# Designing a nanobody against trafficking protein particle complex subunit 2-like protein

Target, from Rhabditomorpha: MLGVVGFFIYAKENSRLFDSVNPRYAQQLLEIEMFTFCSLDIVDEKSTKASEMFLGQLYNDQKWRSFGYITNTGVRMILVLDATSAASLKDQEIRLIFKRFHGHYCNTISNPFYEIGTPMQSKWLDEGINDLYSISE

Starting nanobody (both chains numbered sequentially): QVKLEESGGGLVQAGRSLRLSCAASEHAWNAPFLGWFRQAPGKERESVAVISSSNDRTSYADSVKGRFTISRDNAKKTLYLQMNSLKPEDTAVYYCAAFDLRTKEWSSWGQGTQVTVSS

Folding the sequences together gives this model.
């Protein structure tokens, strides 16, 4: 089934806005953080060549692969999948995941009480990613 | 210049404690991850403890979990390794390093500090 490791959102200056790691990977949190930082490093290179918000694959090792998405305002989103799930999914399926979470992000920032650039507390993001983790079971 | 400098090593009896320090240059300190590694004679260098600069999350080798604590002092740009309940198998040269996102490798290795634990 779909092996989702985590989902992460960063401001254009790379400050963390949202991070979620699938509880299945709770013992590997620092390794996942390192993998995500390596992935984030690649976003600027890919975004200068991009014709769309979806950046495709960013980084991979034998365990995991990451995919990237950048909004018009420079917000960076990273999805980390296990290598098997990443190999079996089509780009269009991954695009749909990002489109959904971009919508949740937009709903979150539309809240007049949200302070732009601060860590997000969003039920939409939390519920959306937890649904995704449930499918991956 | 990227530079890390270890200190605080020495000879100690088993069961005792020692604190290592790692002084960092500005550039090395700004690395996203800092870590302690060790190399015993005839063995490959191994990770001991790693800390994230952004949130202070830590990770430890199983052999040191519960006995060693990595920490950092941002004002002094200094990384620490508190080593409690030392064992003879902890004998090694200890190194600090900073993670280089450009190469995706640990780098800025210091010269190392010797820790020798006697029975």
């Amino acid at each position: 089934m779909l092996g989702v490791v985590g989902f992460f959102i960063y401001a254009k200056e790379n400050s963390r806005l949202f991070d979620s790691v699938n509880p299945r990977y709770a013992q590997q949190l620092l390794e996942i953080e390192m993998f995500t930082f390596c992935s984030l490093d690649i976003v600027d290179e890919k975004s200068t060549k991009a014709s769309e918000m979806f950046l495709g694959q960013l980084y991979n090792d034998q365990k995991w692969r990451s995919f990237g998405y950048i909004t018009n305002t420079g917000v960076r989103m990273i999805l980390v999948l296990d290598a098997t799930s990443a190999a079996s999914l089509k780009d269009q399926e991954i695009r749909l995941i990002f489109k959904r979470f971009h919508g949740h992000y937009c709903n979150t920032i539309s809240n007049p009480f949200y302070e732009i650039g601060t860590p997000m507390q969003s039920k939409w993001l939390d519920e959306g990613i937890n649904d995704l983790y449930s499918i991956s079971e | 210049q990227v530079k890390l400098e270890e200190s605080g090593g020495g000879l100690v009896q088993a069961g005792r404690s020692l604190r290592l320090s790692c002084a960092a240059s500005e550039h090395a300190w700004n690395a996203p991850f800092l870590g302690w590694f060790r190399q015993a004679p005839g063995k490959e260098r191994e990770s001991v403890a790693v800390i994230s600069s952004s949130n202070d999350r830590t990770s430890y080798a199983d052999s040191v979990k519960g006995r060693f604590t990595i920490s950092r002092d941002n004002a002094k740009k200094t990384l620490y390794l508190q080593m409690n309940s030392l064992k003879p198998e902890d004998t090694a040269v200890y190194y600090c390093a900073a993670f280089d996102l450009r190469t995706k490798e640990w780098s800025s290795w210091g010269q190392g500090t010797q820790v020798t634990v006697s029975s």

All structures and binding effects here are model predictions, and experiments might show otherwise.

## CDR2 and CDR3 against the target's helices

With S54G and F99W, predicted target engagement fell relative to the starting design. Binder S54 had hydrogen-bonded to target E33, and binder F99 had packed against target M34 and C38. Glycine has no hydroxyl and tryptophan needs more room, but the variant could not be placed reliably, so neither explanation could be checked.

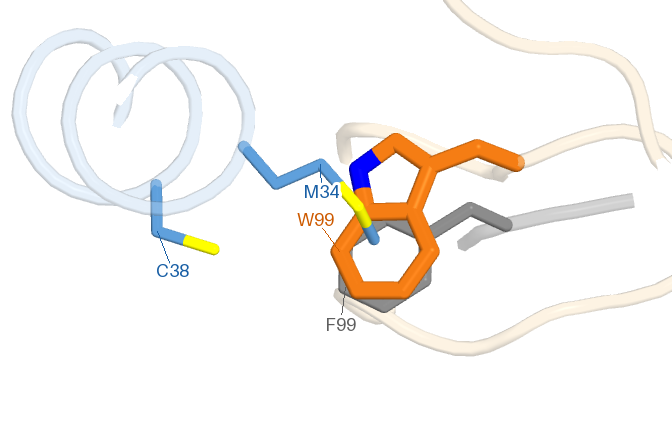
F99W beside target M34 and C38, with the old side chain gray, the new one orange and target residues blue. Here and below, any dashes link polar atoms that lie close in one sampled model; some don't hold up in repeat predictions, and the text doesn't count them.

Introducing S54E and N55L increased predicted affinity, and this variant became the running best. Both original CDR2 residues had hydrogen-bonded to target E33. Now binder E54 formed a salt bridge with target R16, while binder L55 lay against R16 and E33. Binder R57 also no longer sat close to the like charge of target R16. Better charge matching plausibly helped, although the swaps were not tested separately.

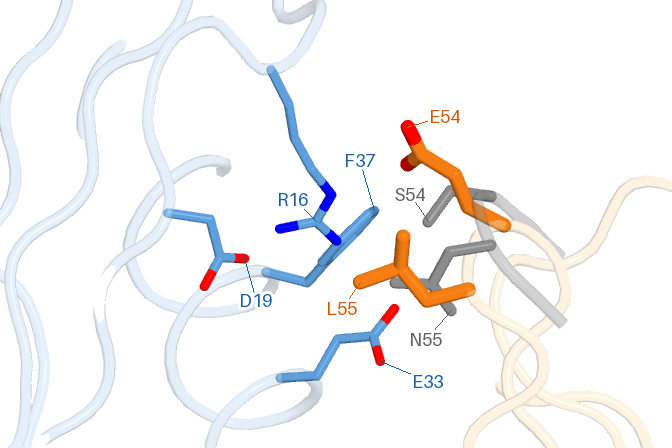
S54E and N55L with target R16, D19, E33 and F37.

The A31L, R57Y, L101V variant gained predicted affinity and took over as the running best. Binder Y57 gave up the arginine's salt bridges to target D19 and E33, instead resting against L29, L30 and E33. An aromatic ring is a reasonable partner for those leucines. In CDR3, V101 kept contact with target F37 and D41 but no longer reached C38. Binder position 31 made no consistent contact before or after.

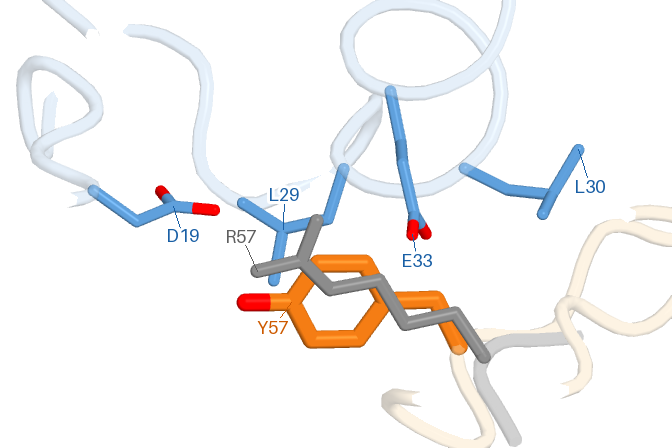
R57Y with target D19, L29, L30 and E33.

## Around target R16, L30 and E33

Under S52R, E54T and T58L, modelled engagement dropped sharply, and no dependable binding pose emerged. The swaps removed the serine that hydrogen-bonded to target E33 and the glutamate that paired with target R16. Binder T58 had only grazed target L30. Arginine might seem a good partner for E33, but it may have been too large for the serine's place.

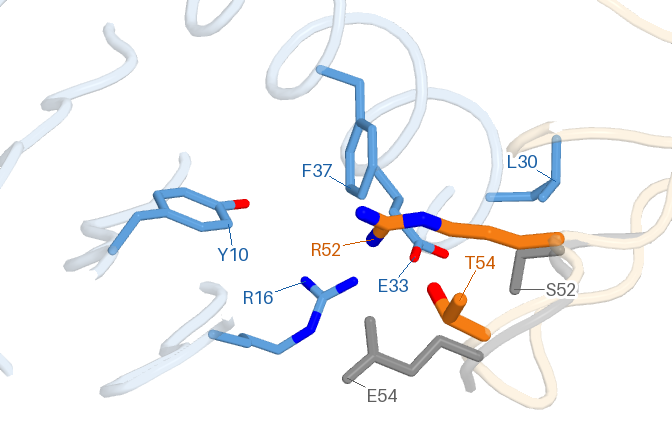
S52R and E54T laid onto the earlier design's pose, near target R16, L30, E33 and F37.

Introducing I51G and Y57F greatly decreased predicted affinity. Binder F57 touched the same target residues as the tyrosine, and G51 lost only a faint contact with target L30. Nearby, however, binder S52 lost its bond to target E33, and binder E54 and L55 lost their salt bridge and packing with target R16. Glycine may have loosened CDR2, though a role for the missing tyrosine hydroxyl could not be excluded.

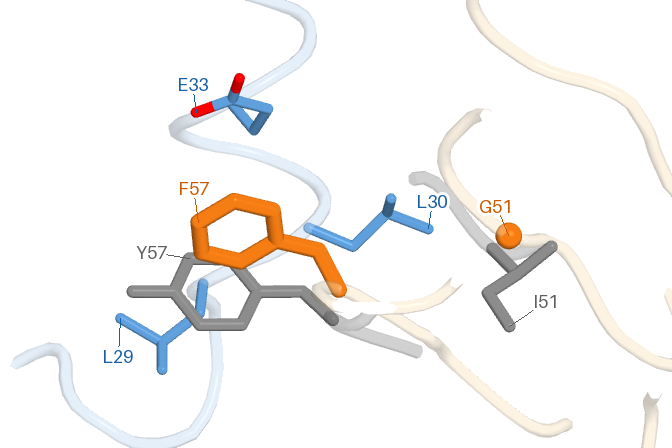
I51G and Y57F with target L29, L30 and E33.

The E54I, F99M variant lost much of its predicted affinity and had no reliable pose. Isoleucine could not replace the salt bridge to target R16, and methionine put a flexible chain where a ring had met target M34 and C38. Either change could have contributed.

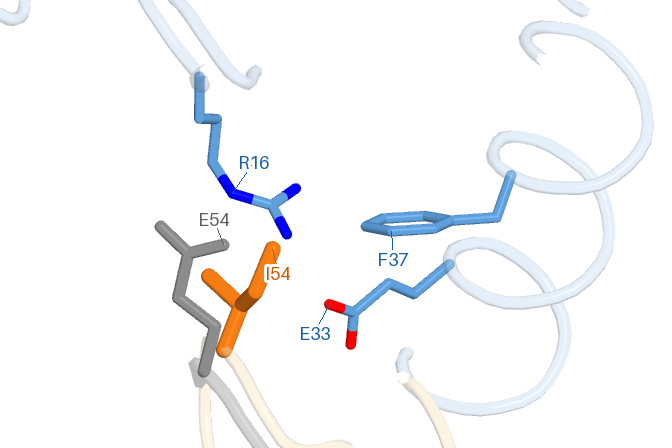
E54I laid onto the earlier design's pose, near target R16, E33 and F37.

With E54P and S59I, computed engagement was far below that of the running best. Binder P54 only brushed target R16. Binder I59 still touched target L30 and packed against E31, but could not make the serine's hydrogen bond to E31. Binder L55 also lost contact with target E33, and binder F99 with target C38, suggesting a disturbance beyond the swapped sites.

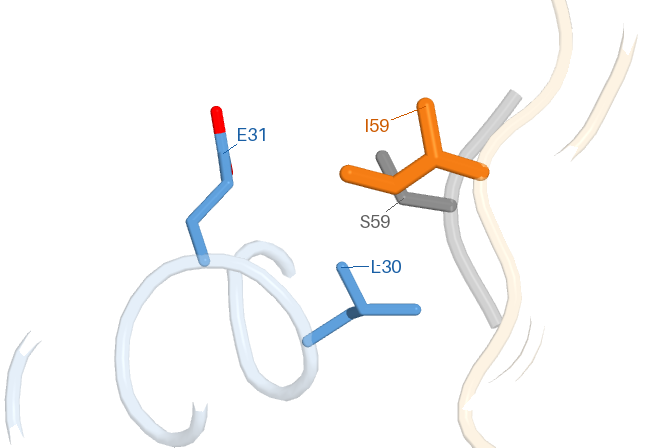
S59I with target L30 and E31.

Introducing E54F, S59Y and R102Y cut predicted affinity steeply and left the pose uncertain. Aromatic rings replaced the partner of target R16, the small residue beside target L30 and E31, and a CDR3 arginine that lightly touched target D41. Lost charge pairing and added bulk were both plausible causes.

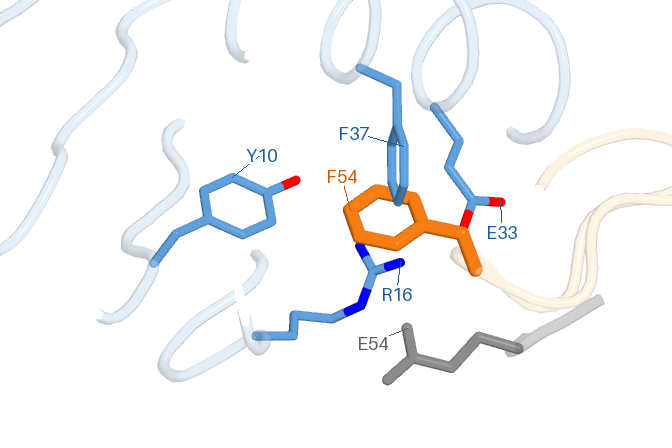
E54F laid onto the earlier design's pose, near target Y10, R16, E33 and F37.

## CDR3 near target D41, and its partner loops

The S52V, V101T variant suffered a large loss of predicted affinity, with no trustworthy pose. Both swaps roughly preserved size while changing polarity. Valine at binder position 52 could not hydrogen-bond to target E33, while threonine at 101 put a hydroxyl where valine had packed against target F37 and D41.

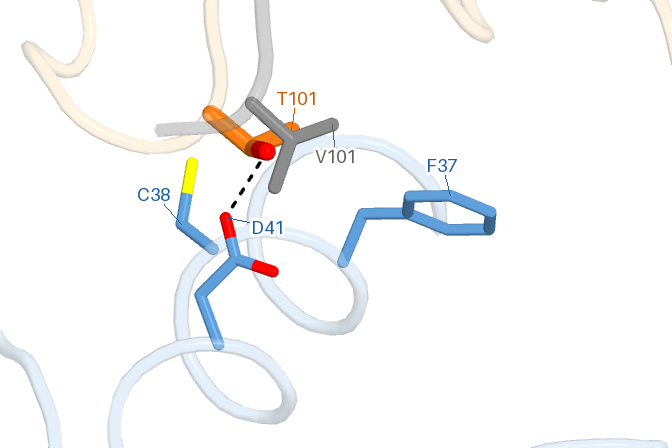
V101T with target F37, C38 and D41.

With D56G and T103L, predicted engagement improved, and both swaps were carried into the running best. Neither binder position touched the target consistently before or after, although neighbouring R102 now packed against target D41. The effect may have come indirectly through loop shape, since the contacts did not otherwise explain it.

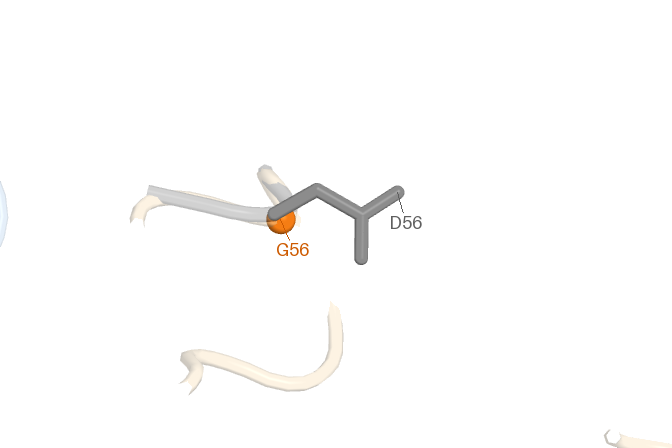
D56G, with no target residue close enough to be drawn.

Introducing Y57R and V101T decreased predicted affinity. Binder R57 regained its salt bridges to target D19 and E33. Binder T101 packed against target F37 and C38 and hydrogen-bonded to D41. However, binder R102 and K104 both lost their salt bridges to D41, with R102 making a backbone hydrogen bond instead. The new polar contacts apparently did not repay what was displaced.

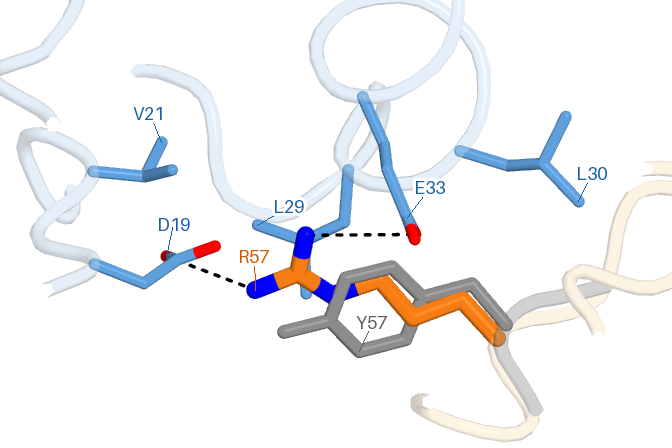
Y57R with target D19, V21, L29, L30 and E33.

The F33T, S59D, R102L variant was predicted to lose affinity heavily and could not be positioned with confidence. In CDR1, F33 had spanned target L30, E33, M34 and F37, a surface that threonine was probably too small to cover. The other swaps put a charge beside target L30 and removed a salt bridge partner of target D41.

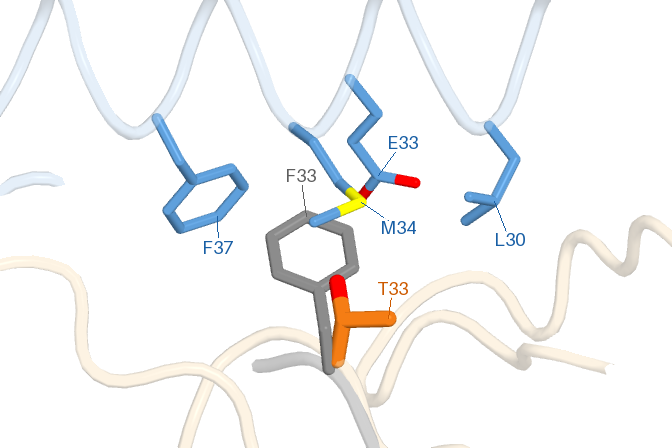
F33T laid onto the earlier design's pose, near target L30, E33, M34 and F37.

With F99W and R102N, modelled engagement fell below that of the running best. Binder W99 still packed against target M34 and C38, so the larger ring could be accommodated but found no new partners. Binder N102 lost the arginine's packing and salt bridge with target D41, and binder E54 came close to the like charge of target E33. These electrostatic changes may have contributed.

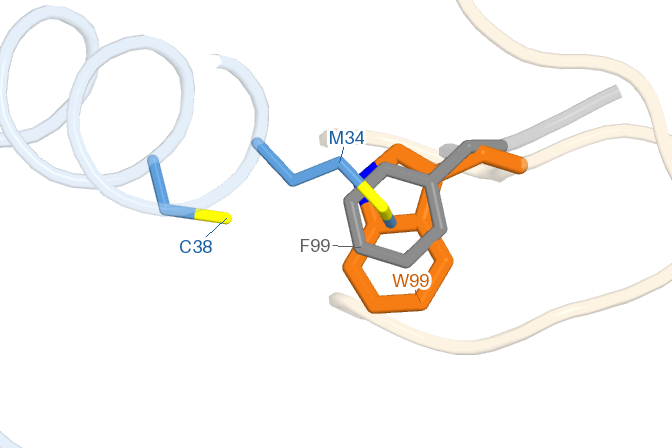
F99W with target M34 and C38.

## The hydrophobic patch and its polar edge

Introducing F33A and L55R greatly decreased predicted affinity. Binder A33 reached only target M34, and binder S59 lost contact with target L30. Binder R55 gained a salt bridge to target D19 and a backbone hydrogen bond to E33, but sat near the positive R16. Binder E54 also made a backbone bond to target E33 while approaching its negative charge. The added bonds seemingly could not offset lost packing and charge repulsion.

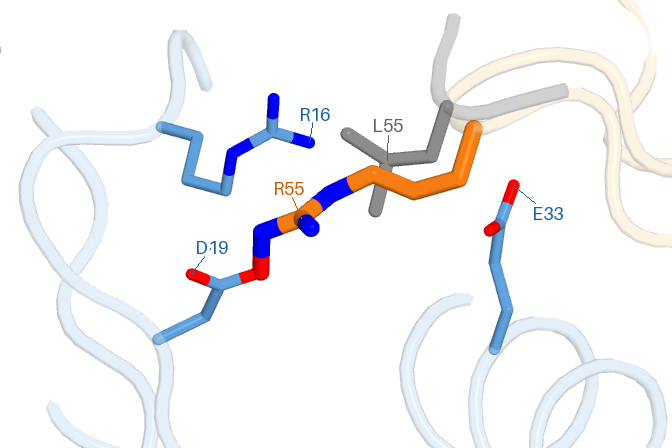
L55R with target R16, D19 and E33.

The P32M, L55Q variant lost predicted affinity. Binder M32 touched target F37 as proline had, and binder Q55 kept the leucine's contacts while adding a hydrogen bond to target D19. Yet binder R102 stopped packing against target D41, and binder E54 again approached target E33. An extra hydrogen bond did not guarantee a better interface.

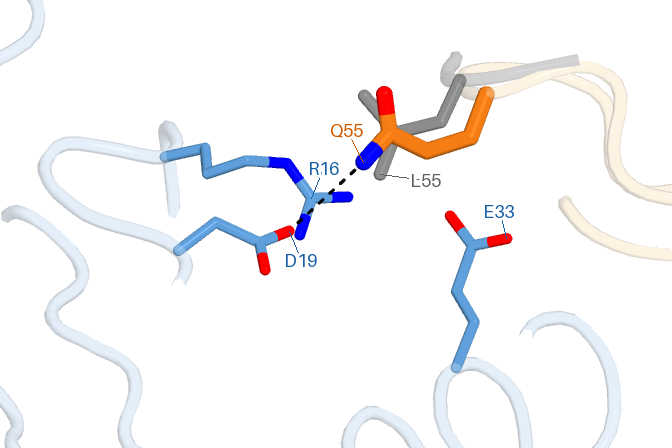
L55Q with target R16, D19 and E33.

With S52D and F99W, predicted engagement fell steeply and no reliable pose was found. Aspartate replaced the serine bonded to target E33, probably setting two negative charges together. Tryptophan had fitted against target M34 and C38 in an earlier variant, which cast more suspicion on S52D without isolating it.

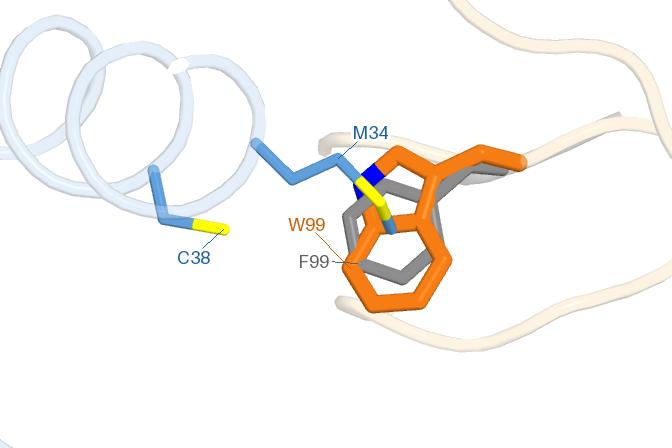
F99W beside target M34 and C38.

## What the target wants from a binder

The best design carried A31L, S54E, N55L, D56G, R57Y, L101V and T103L. It was predicted to bind far better than the start, with a confidently modelled interface.

Its sequence: QVKLEESGGGLVQAGRSLRLSCAASEHAWNLPFLGWFRQAPGKERESVAVISSELGYTSYADSVKGRFTISRDNAKKTLYLQMNSLKPEDTAVYYCAAFDVRLKEWSSWGQGTQVTVSS

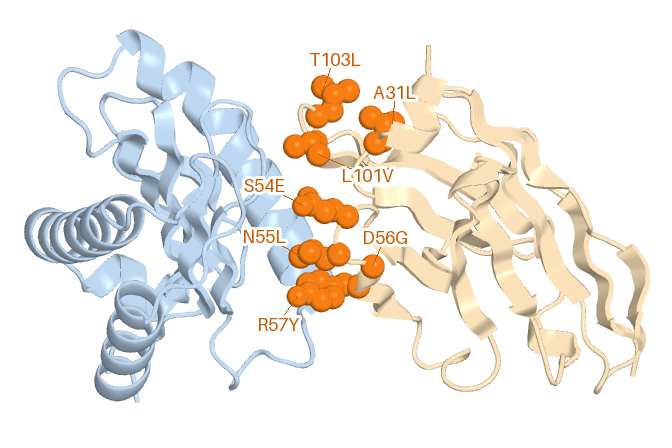
The final complex, with the target pale blue, the binder pale orange and side chains that differ from the start as orange spheres.

The predictions favored hydrophobic cover for the target's helical face. Binder F33 spanned target L30, E33, M34 and F37, while binder F99 and W106 met M34, binder P32 and V101 met F37, and binder Y57 and V50 met L30.

Around this patch, they favored matched polar groups: a small hydroxyl at binder 52 for target E33, an acid at binder 54 for target R16, and the basic binder R102 and K104 for target D41. Leucine at binder 55 and serine at 59 completed the favored set.

The changes to avoid, on these predictions, were shrinking binder F33, replacing S52, E54 or F99, putting glycine at 51, and trading packing at 55, 57 or 101 for extra polar bonds. Because every swap came with others, these preferences remained inferences from combinations.